The starting design is a 79-residue minibinder that lays its third strand along a strand of the target, a PX domain-containing protein from Rotaria, and rests its third helix against the neighbouring side chains.

Target sequence, possibly one domain of the protein: MASITKDNELRSFDVPEIARHPSGHTIYKIVLQITPKEFTENSYQLVYWKRYSDIRKLYDILHRYHQAILRPEKFPNFPNKSSYMERFNPTIVEERRLATKEFLNFALKYLYLYTHDAYINFFKNV

Starting binder: MTKLEQLVEAMEEVDGVTVEASEEDGKVTLTITQENAPPVYPTFPSSFPENRIDDILEALRRDGGFEDAEEMVRAMFRA

The predicted pose of the binder on its target:
């Protein structure tokens, strides 16, 4: 049942919100919008809260895989890990939010990315 | 009881599922909260439950139930 289920839906990510977890780290609200093509007036969203280090880990795995299978598409850039003090800088946090949105939407365009086990496992837990 | 209220009540019969509805400008959004899975926020026209409630309730009562609220919402939309 290769790609037909994916072709029946429009999917997109937004990262509309940032919060501080009680343990002190920044978490990013990831919203997946899903619209079935046969019922464009009906849609739903899934909401995930993820910390930057988990998002970066997913990015590194998928970027490495993309390169290993020699894909010609330009993979999005992602901010390097910052020093401890810079993790709370509002400019760095905003940069990470936008990069996460760009990266996750890039991954949606390609079957080899959104069916990868790392991608699937990233969204398995809230 | 309204058709929307019937829909919400039927979804909440599932253990561990909580549903809140908001309605604005002819659109309904549900907030469906569940254990051990992400919350789900379906949006549909107010006319959807009004016109389809019997089919929707039948879909929600299917044998075997649902693995999660996302599956339930997809079944409702296909009713």
């Amino acid at each position: 049942m290769a790609s037909i289920t994916k072709d029946n839906e429009l999917r997109s990510f937004d990262v509309p919100e940032i919060a501080r977890h009680p343990s002190g780290h920044t978490i990013y609200k990831i919203v997946l919008q899903i619209t079935p093509k046969e019922f464009t007036e009906n849609s739903y969203q899934l909401v995930y809260w993820k910390r930057y280090s988990d998002i970066r880990k997913l990015y590194d795995i998928l970027h490495r895989y993309h390169q290993a299978i020699l894909r010609p598409e330009k993979f999005p850039n992602f901010p390097n890990k910052s020093s401890y003090m810079e993790r709370f800088n509002p400019t760095i946090v905003e940069e990470r939010r936008l990069a996460t949105k760009e990266f996750l939407n890039f991954a949606l365009k390609y079957l080899y990315l959104y069916t990868h086990d790392a991608y699937i496992n990233f969204f398995k837990n809230v | 009881m309204t058709k929307l209220e019937q829909l919400v009540e039927a979804m909440e019969e599932v253990d561990g599922v909580t549903v809140e509805a908001s309605e604005e400008d002819g659109k309904v959004t549900l907030t469906i909260t569940q254990e051990n899975a992400p919350p789900v926020y379906p949006t549909f026209p107010s006319s959807f439950p009004e016109n389809r409630i019997d089919d929707i309730l039948e879909a929600l009562r299917r044998d075997g139930g649902f693995e999660d609220a996302e599956e339930m919402v997809r079944a409702m939309f296909r009713a």

All structures and binding outcomes here come from computation, and none from measurement.

Binder Tyr41 and Thr43 form backbone hydrogen bonds with target Gln45 and Ser43. Binder Val40, Glu70, Val73, Arg74 and Phe77 gather around target Tyr44, while Pro38 and Pro45 contact the target at either end of the strand.

## Variant 1: position 44

The first swap is phenylalanine 44 to tyrosine, in the binder's pairing strand, where Phe44 only grazes target Glu41 and Asn42. The variant is predicted to bind far worse and has no reliable pose. Such light contacts do not explain why an added hydroxyl costs so much.

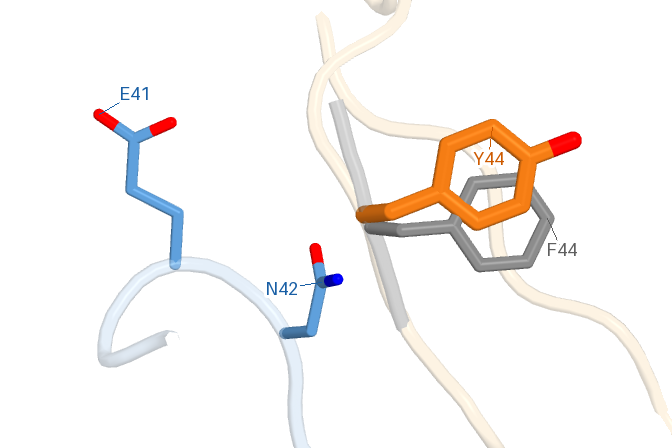
Phenylalanine 44 (gray) to tyrosine (orange), overlaid on the earlier pose, with target Glu41 and Asn42 in blue. Each close-up shows one of several predicted models, with close polar atoms joined by dashes; the text counts only contacts that most of the models share.

## Variant 2: positions 37 and 41

Alanine 37 to glycine comes with tyrosine 41 to phenylalanine. Ala37, in a loop, brushes target Val126, and Tyr41 lies against target Gln45 and Val47. Computed binding goes up, making this the running best. Both new residues keep the old contacts, so the hydroxyl appears dispensable. Glycine may also relax the loop, but neither swap can be credited alone.

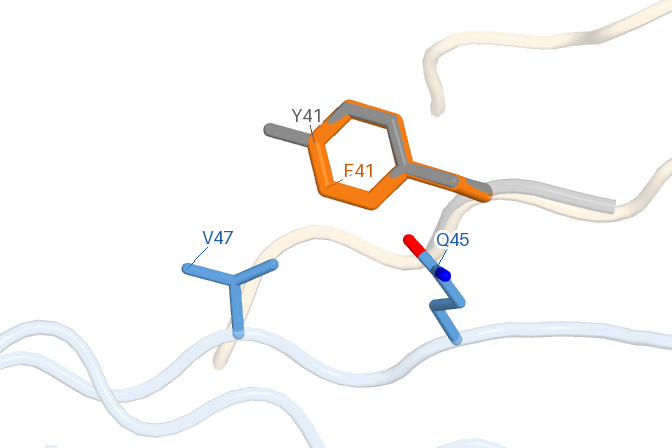
Tyrosine 41 to phenylalanine, beside target Gln45 and Val47.

## Variant 3: position 40

Valine 40 to glutamine changes a strand residue that sits against target Tyr44 and Leu46. The swap is predicted to weaken binding greatly, and the binder's placement becomes uncertain. A longer, polar side chain probably suits this hydrophobic patch less well than compact valine.

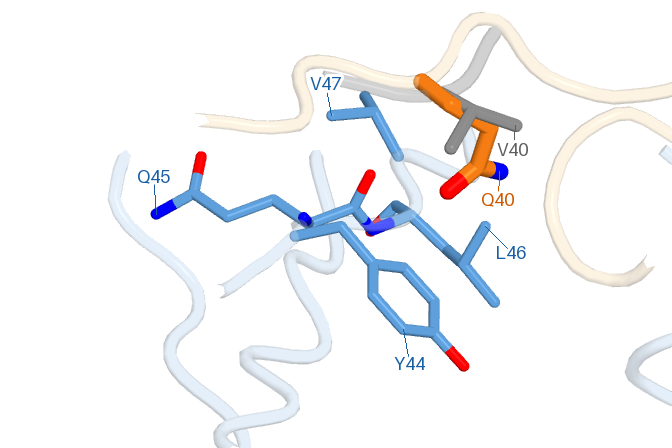
Valine 40 to glutamine, overlaid on the earlier pose near target Tyr44 and Leu46.

## Variant 4: positions 42 and 73

Here proline 42 to tyrosine joins valine 73 to phenylalanine. Pro42 in the strand skims target Ser43 and Tyr44, and Val73 meets Tyr44 from the helix. Computed binding falls sharply, with no dependable pose. Two added rings might crowd target Tyr44, though either swap could be responsible.

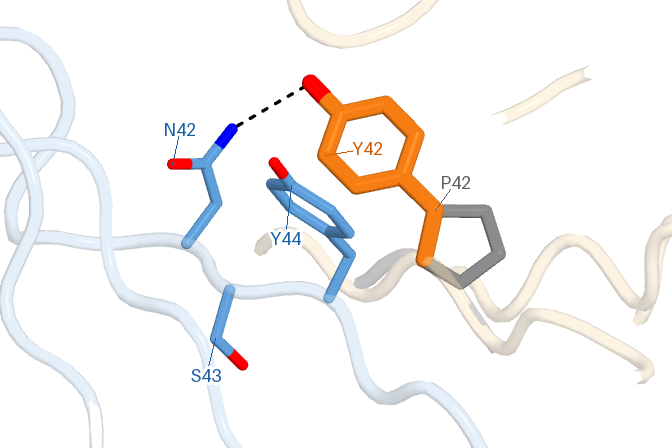
Proline 42 to tyrosine, with target Asn42, Ser43 and Tyr44.

## Variant 5: positions 37 and 41

The swaps are glycine 37 to leucine and phenylalanine 41 to tryptophan. Gly37 just reaches target Val126, while Phe41 covers target Gln45 and Val47. Together they are predicted to impair binding severely. No clear pose emerges, and extra bulk at one or both sites is a plausible cause.

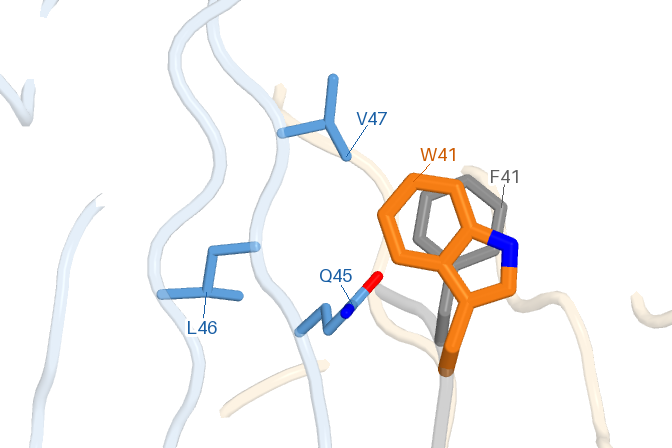
Phenylalanine 41 to tryptophan, overlaid on the earlier pose by target Gln45, Leu46 and Val47.

## Variant 6: position 28

Valine 28 to isoleucine enlarges a residue in the binder's second strand that has no lasting contact with the target. Computed binding is about the same, and the swap is not kept. Ile28 also stays off the interface, which likely explains the result.

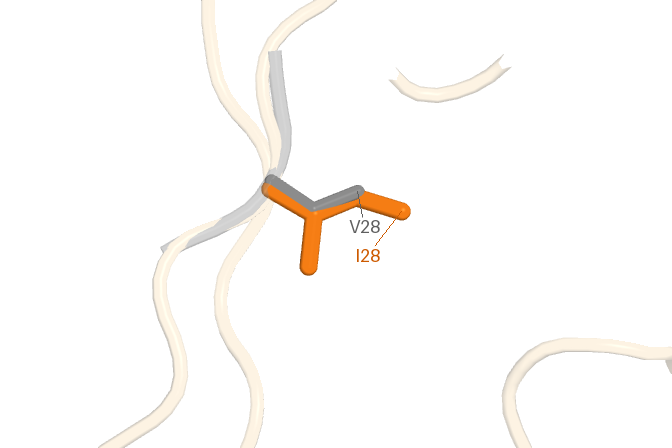
Valine 28 to isoleucine, with no target residue near enough to draw.

## Variant 7: positions 44 and 74

Phenylalanine 44 to tyrosine returns alongside arginine 74 to lysine. Phe44 grazes target Glu41 and Asn42. Arg74, in the helix, forms a salt bridge with target Glu9, lies near target Arg11, and both leans on and hydrogen-bonds to target Tyr44.

This variant is predicted to bind much worse. Tyr44 of the binder brushes only Asn42, and Lys74 loses arginine's favorable contacts while staying near the like charge of Arg11. Lysine may lack the reach, but the swap at 44 is very costly alone, so lysine's share is unknown.

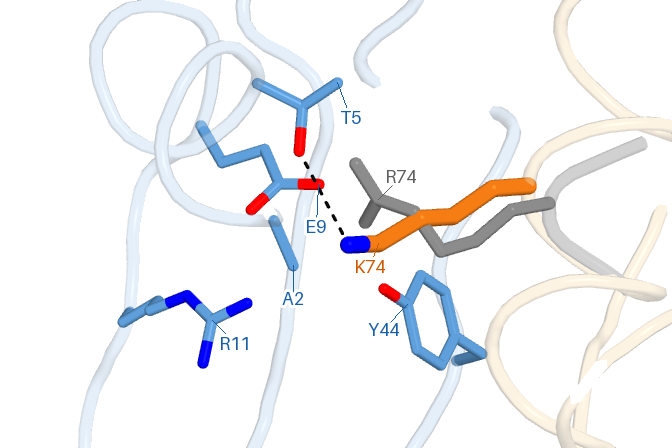
Arginine 74 to lysine, with target Glu9, Arg11 and Tyr44.

## Variant 8: position 38

Proline 38 to methionine alters the loop residue resting on target Tyr48. Computed binding drops steeply, and the binder cannot be placed with confidence. Methionine is hydrophobic but flexible, which suggests that proline's compact shape or its restraint of the backbone matters here.

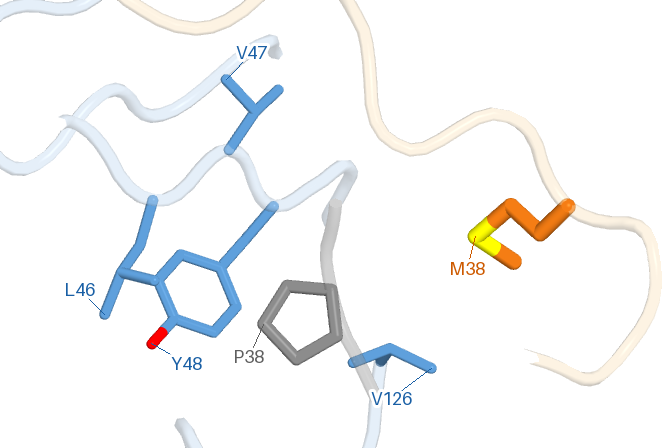
Proline 38 to methionine, overlaid on the earlier pose near target Tyr48 and Val126.

## Variant 9: positions 73 and 74

Two helix neighbours change: valine 73 to isoleucine and arginine 74 to phenylalanine. Both old residues touch target Tyr44, and Arg74 also pairs with target Glu9. The result is predicted to bind far worse, without a trustworthy pose. Phenylalanine cannot supply arginine's salt bridge or side-chain hydrogen bond, a likely cost, although the larger isoleucine may contribute.

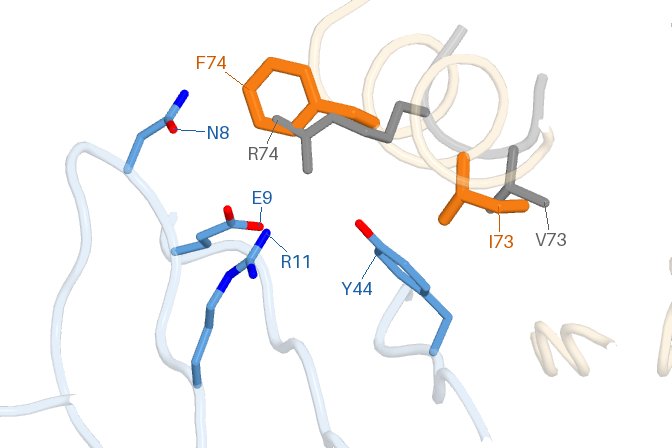
Valine 73 to isoleucine and arginine 74 to phenylalanine, near target Glu9, Arg11 and Tyr44.

## Variant 10: positions 37 and 38

Glycine 37 to alanine restores the original residue beside target Val126, while proline 38 to aspartate replaces the ring on target Tyr48. The pair is predicted to weaken binding greatly and leaves the pose unresolved. Since the starting design accommodates Ala37, suspicion falls mainly on the charged aspartate.

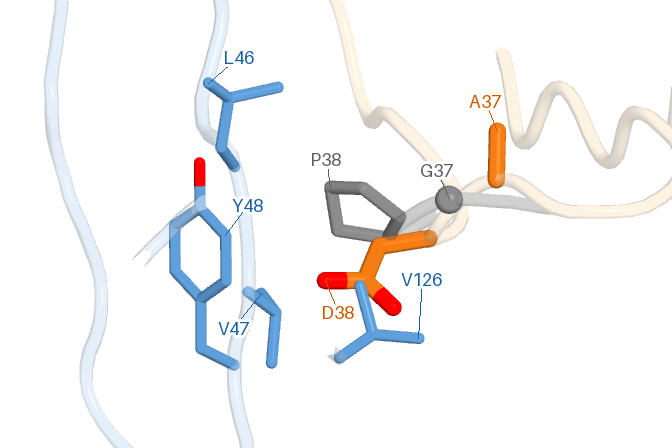
Glycine 37 to alanine and proline 38 to aspartate, overlaid on the earlier pose by target Tyr48 and Val126.

## Variant 11: position 38

Proline 38 to asparagine puts a neutral, polar residue where the loop meets target Tyr48. Computed binding goes far down, and no convincing pose is found. A charge is therefore not needed to disrupt this site, and losing proline's rigid, nonpolar ring may be much of the problem.

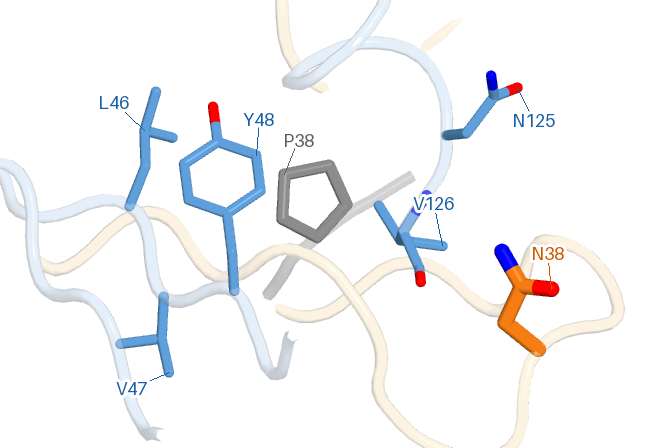
Proline 38 to asparagine, overlaid on the earlier pose near target Tyr48, Asn125 and Val126.

## Variant 12: position 77

Phenylalanine 77 to tyrosine adds a hydroxyl to the helix residue lying across target Asn42, Ser43 and Tyr44. Predicted binding is essentially unchanged, so the running best keeps Phe77. Tyr77 holds the same contacts and adds a hydrogen bond to the Ser43 backbone, while binder Phe48 settles against Asn42. The new bond may only repay the cost of taking the hydroxyl out of water.

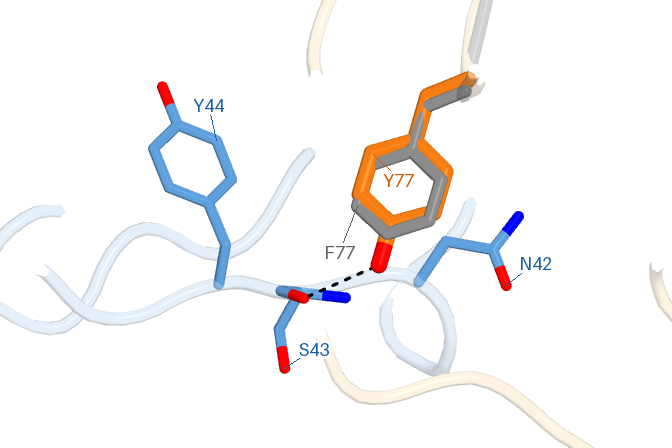
Phenylalanine 77 to tyrosine, with target Asn42, Ser43 and Tyr44.

## Variant 13: position 48

In the binder's second helix, phenylalanine 48 to leucine changes a residue in faint contact with target Asn42. The variant is predicted to bind about as well and is not carried forward. Leu48 touches Asn42 just as lightly, so an aromatic ring seems unnecessary here.

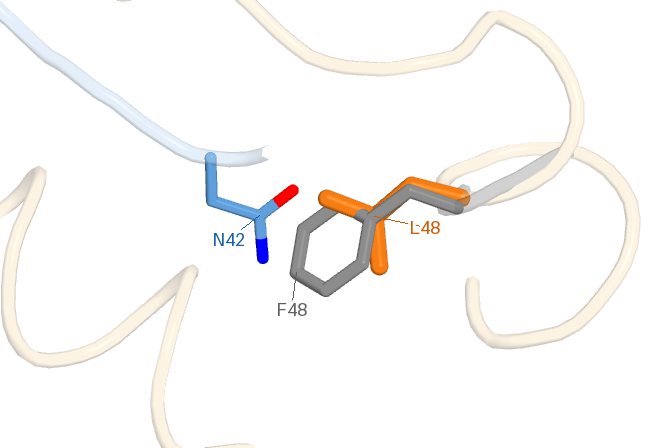
Phenylalanine 48 to leucine, beside target Asn42.

## Variant 14: positions 38 and 41

Proline 38 to aspartate is now paired with phenylalanine 41 to glutamate. Pro38 rests on target Tyr48, and Phe41 on target Gln45 and Val47. These swaps are predicted to impair binding heavily, and the pose is uncertain. Carboxylates are probably poor replacements for nonpolar rings on this surface, though their effects cannot be separated.

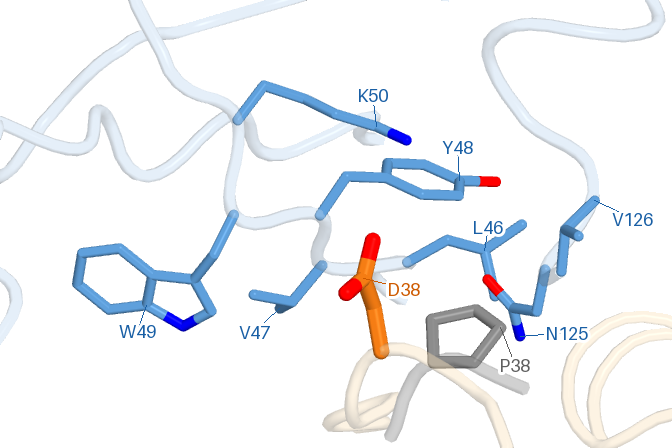
Proline 38 to aspartate, with target Leu46, Val47, Tyr48 and Val126.

## Variant 15: position 38

Proline 38 to alanine leaves a methyl group in place of the ring against target Tyr48. Computed binding goes down, though less than with the other replacements here. Ala38 still contacts Tyr48. A small nonpolar residue seems to fill part of proline's role, perhaps without holding the loop as firmly.

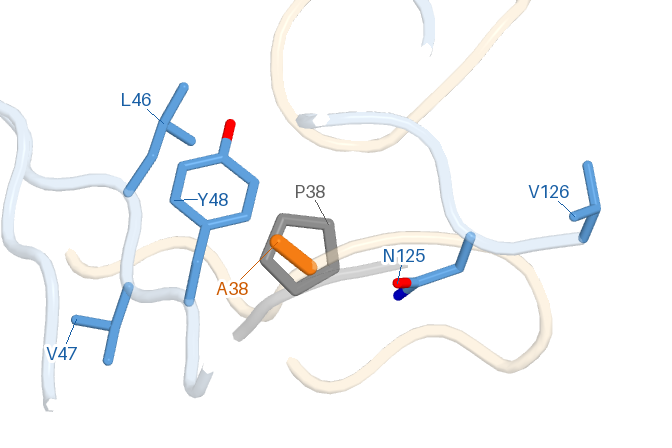
Proline 38 to alanine, near target Tyr48 and Val126.

## Variant 16: position 41

Phenylalanine 41 to valine shrinks the strand side chain lying over target Gln45 and Val47. The swap is predicted to strengthen binding, and this variant, which retains Gly37, becomes the running best.

Val41 keeps the backbone hydrogen bond to Gln45 but gives up the ring's packing. Binder Pro39 now meets Val47, and binder Phe77 trades target Tyr44 for target Phe39. Valine's branched side chain favors strand geometry, which may let the two strands sit together better.

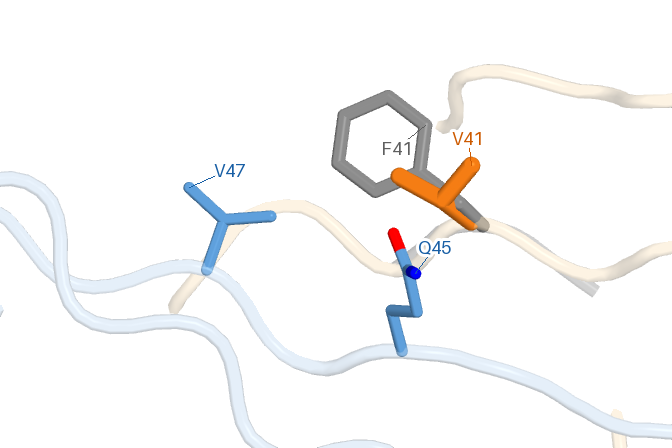
Phenylalanine 41 to valine, with target Gln45 and Val47.

## Variant 17: positions 43 and 45

Threonine 43 to phenylalanine and proline 45 to tyrosine both fall in the pairing strand. Thr43 bonds through its backbone to target Ser43, and Pro45 leans on target Glu41. Computed binding falls a long way, and no reliable pose remains. The large rings may disturb this end of the pairing, singly or together.

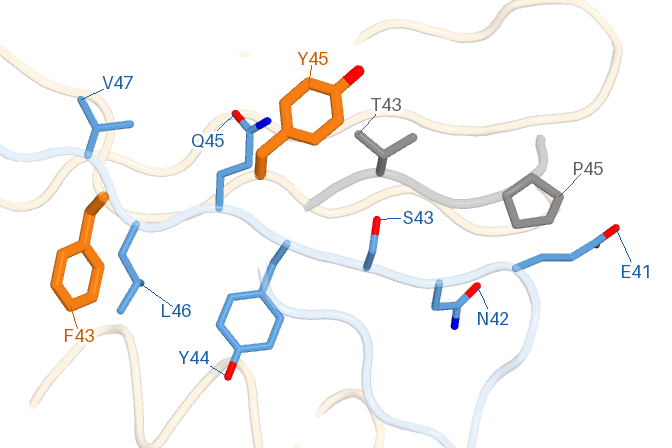
Threonine 43 to phenylalanine and proline 45 to tyrosine, overlaid on the earlier pose along target Glu41 to Val47.

## Variant 18: positions 41 and 48

Valine 41 to tyrosine accompanies phenylalanine 48 to arginine. Val41 pairs with the backbone of target Gln45, and Phe48 skims target Asn42. The variant is predicted to bind much worse than the running best.

Tyr41 keeps the backbone bond and touches target Val47, while Arg48 makes no stable contact. Binder Pro39, Val40 and Phe77 lose their packing against target Val47, Leu46 and Phe39, respectively. Binder Pro38 picks up Leu46, and Phe77 returns to target Tyr44. The ring may undo the seating that valine allows, but arginine could also be to blame.

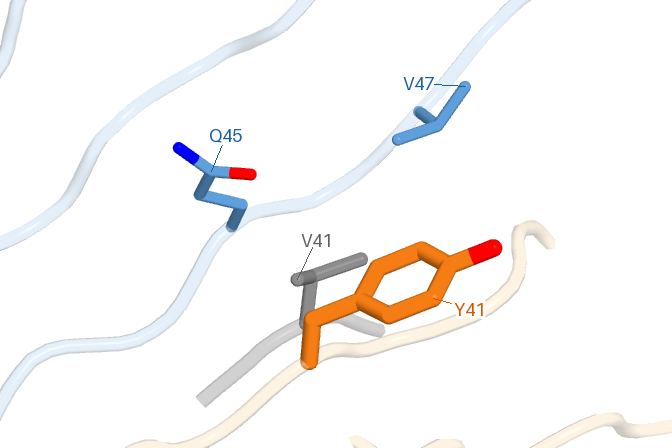
Valine 41 to tyrosine, beside target Gln45 and Val47.

## What the target wants

The best design overall is variant 16, which is predicted to bind far better than the start. Its net swaps are alanine 37 to glycine and tyrosine 41 to valine.

Final binder: MTKLEQLVEAMEEVDGVTVEASEEDGKVTLTITQENGPPVVPTFPSSFPENRIDDILEALRRDGGFEDAEEMVRAMFRA

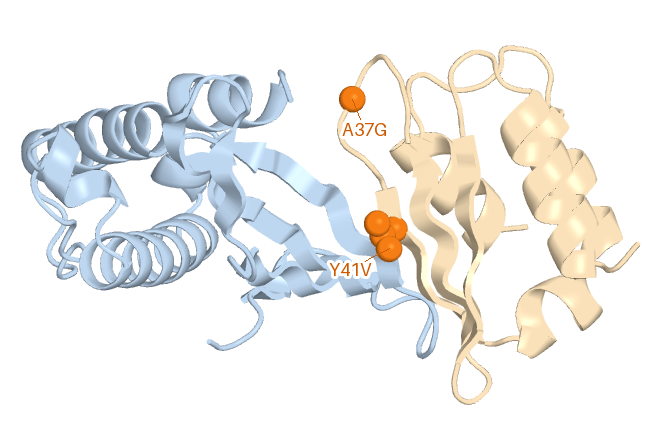
The whole final complex, with the target pale blue, the binder pale orange and the side chains that differ from the start as orange spheres.

The predictions favor a binder that pairs with the target's strand. In the confidently modelled final interface, binder Pro39, Val41 and Thr43 make backbone hydrogen bonds with target Val47, Gln45 and Ser43. Valine is the preferred residue among those tried at 41, even though rings make more side-chain contact there. Binder position 38 favors proline against target Tyr48, and position 40 favors compact, nonpolar valine over glutamine against target Tyr44 and Leu46.

The binder's helix completes the interface. Glu70, Val73 and Arg74 surround target Tyr44, Phe77 lies on target Phe39, Asn42 and Ser43, and Arg74 and Arg78 form salt bridges with target Glu9 and Glu38. The case for keeping Glu70, Val73 and the arginines rests mostly on modelled contacts, since none is swapped alone. Binder position 77 accepts phenylalanine or tyrosine, and position 48 phenylalanine or leucine.

Within the binder, the predictions argue against replacing Pro38, putting glutamine at 40, or adding a hydroxyl to Phe44. With less certainty, because the swaps come in pairs, they also disfavor acidic residues at 38 and 41 and new bulky rings along the pairing strand.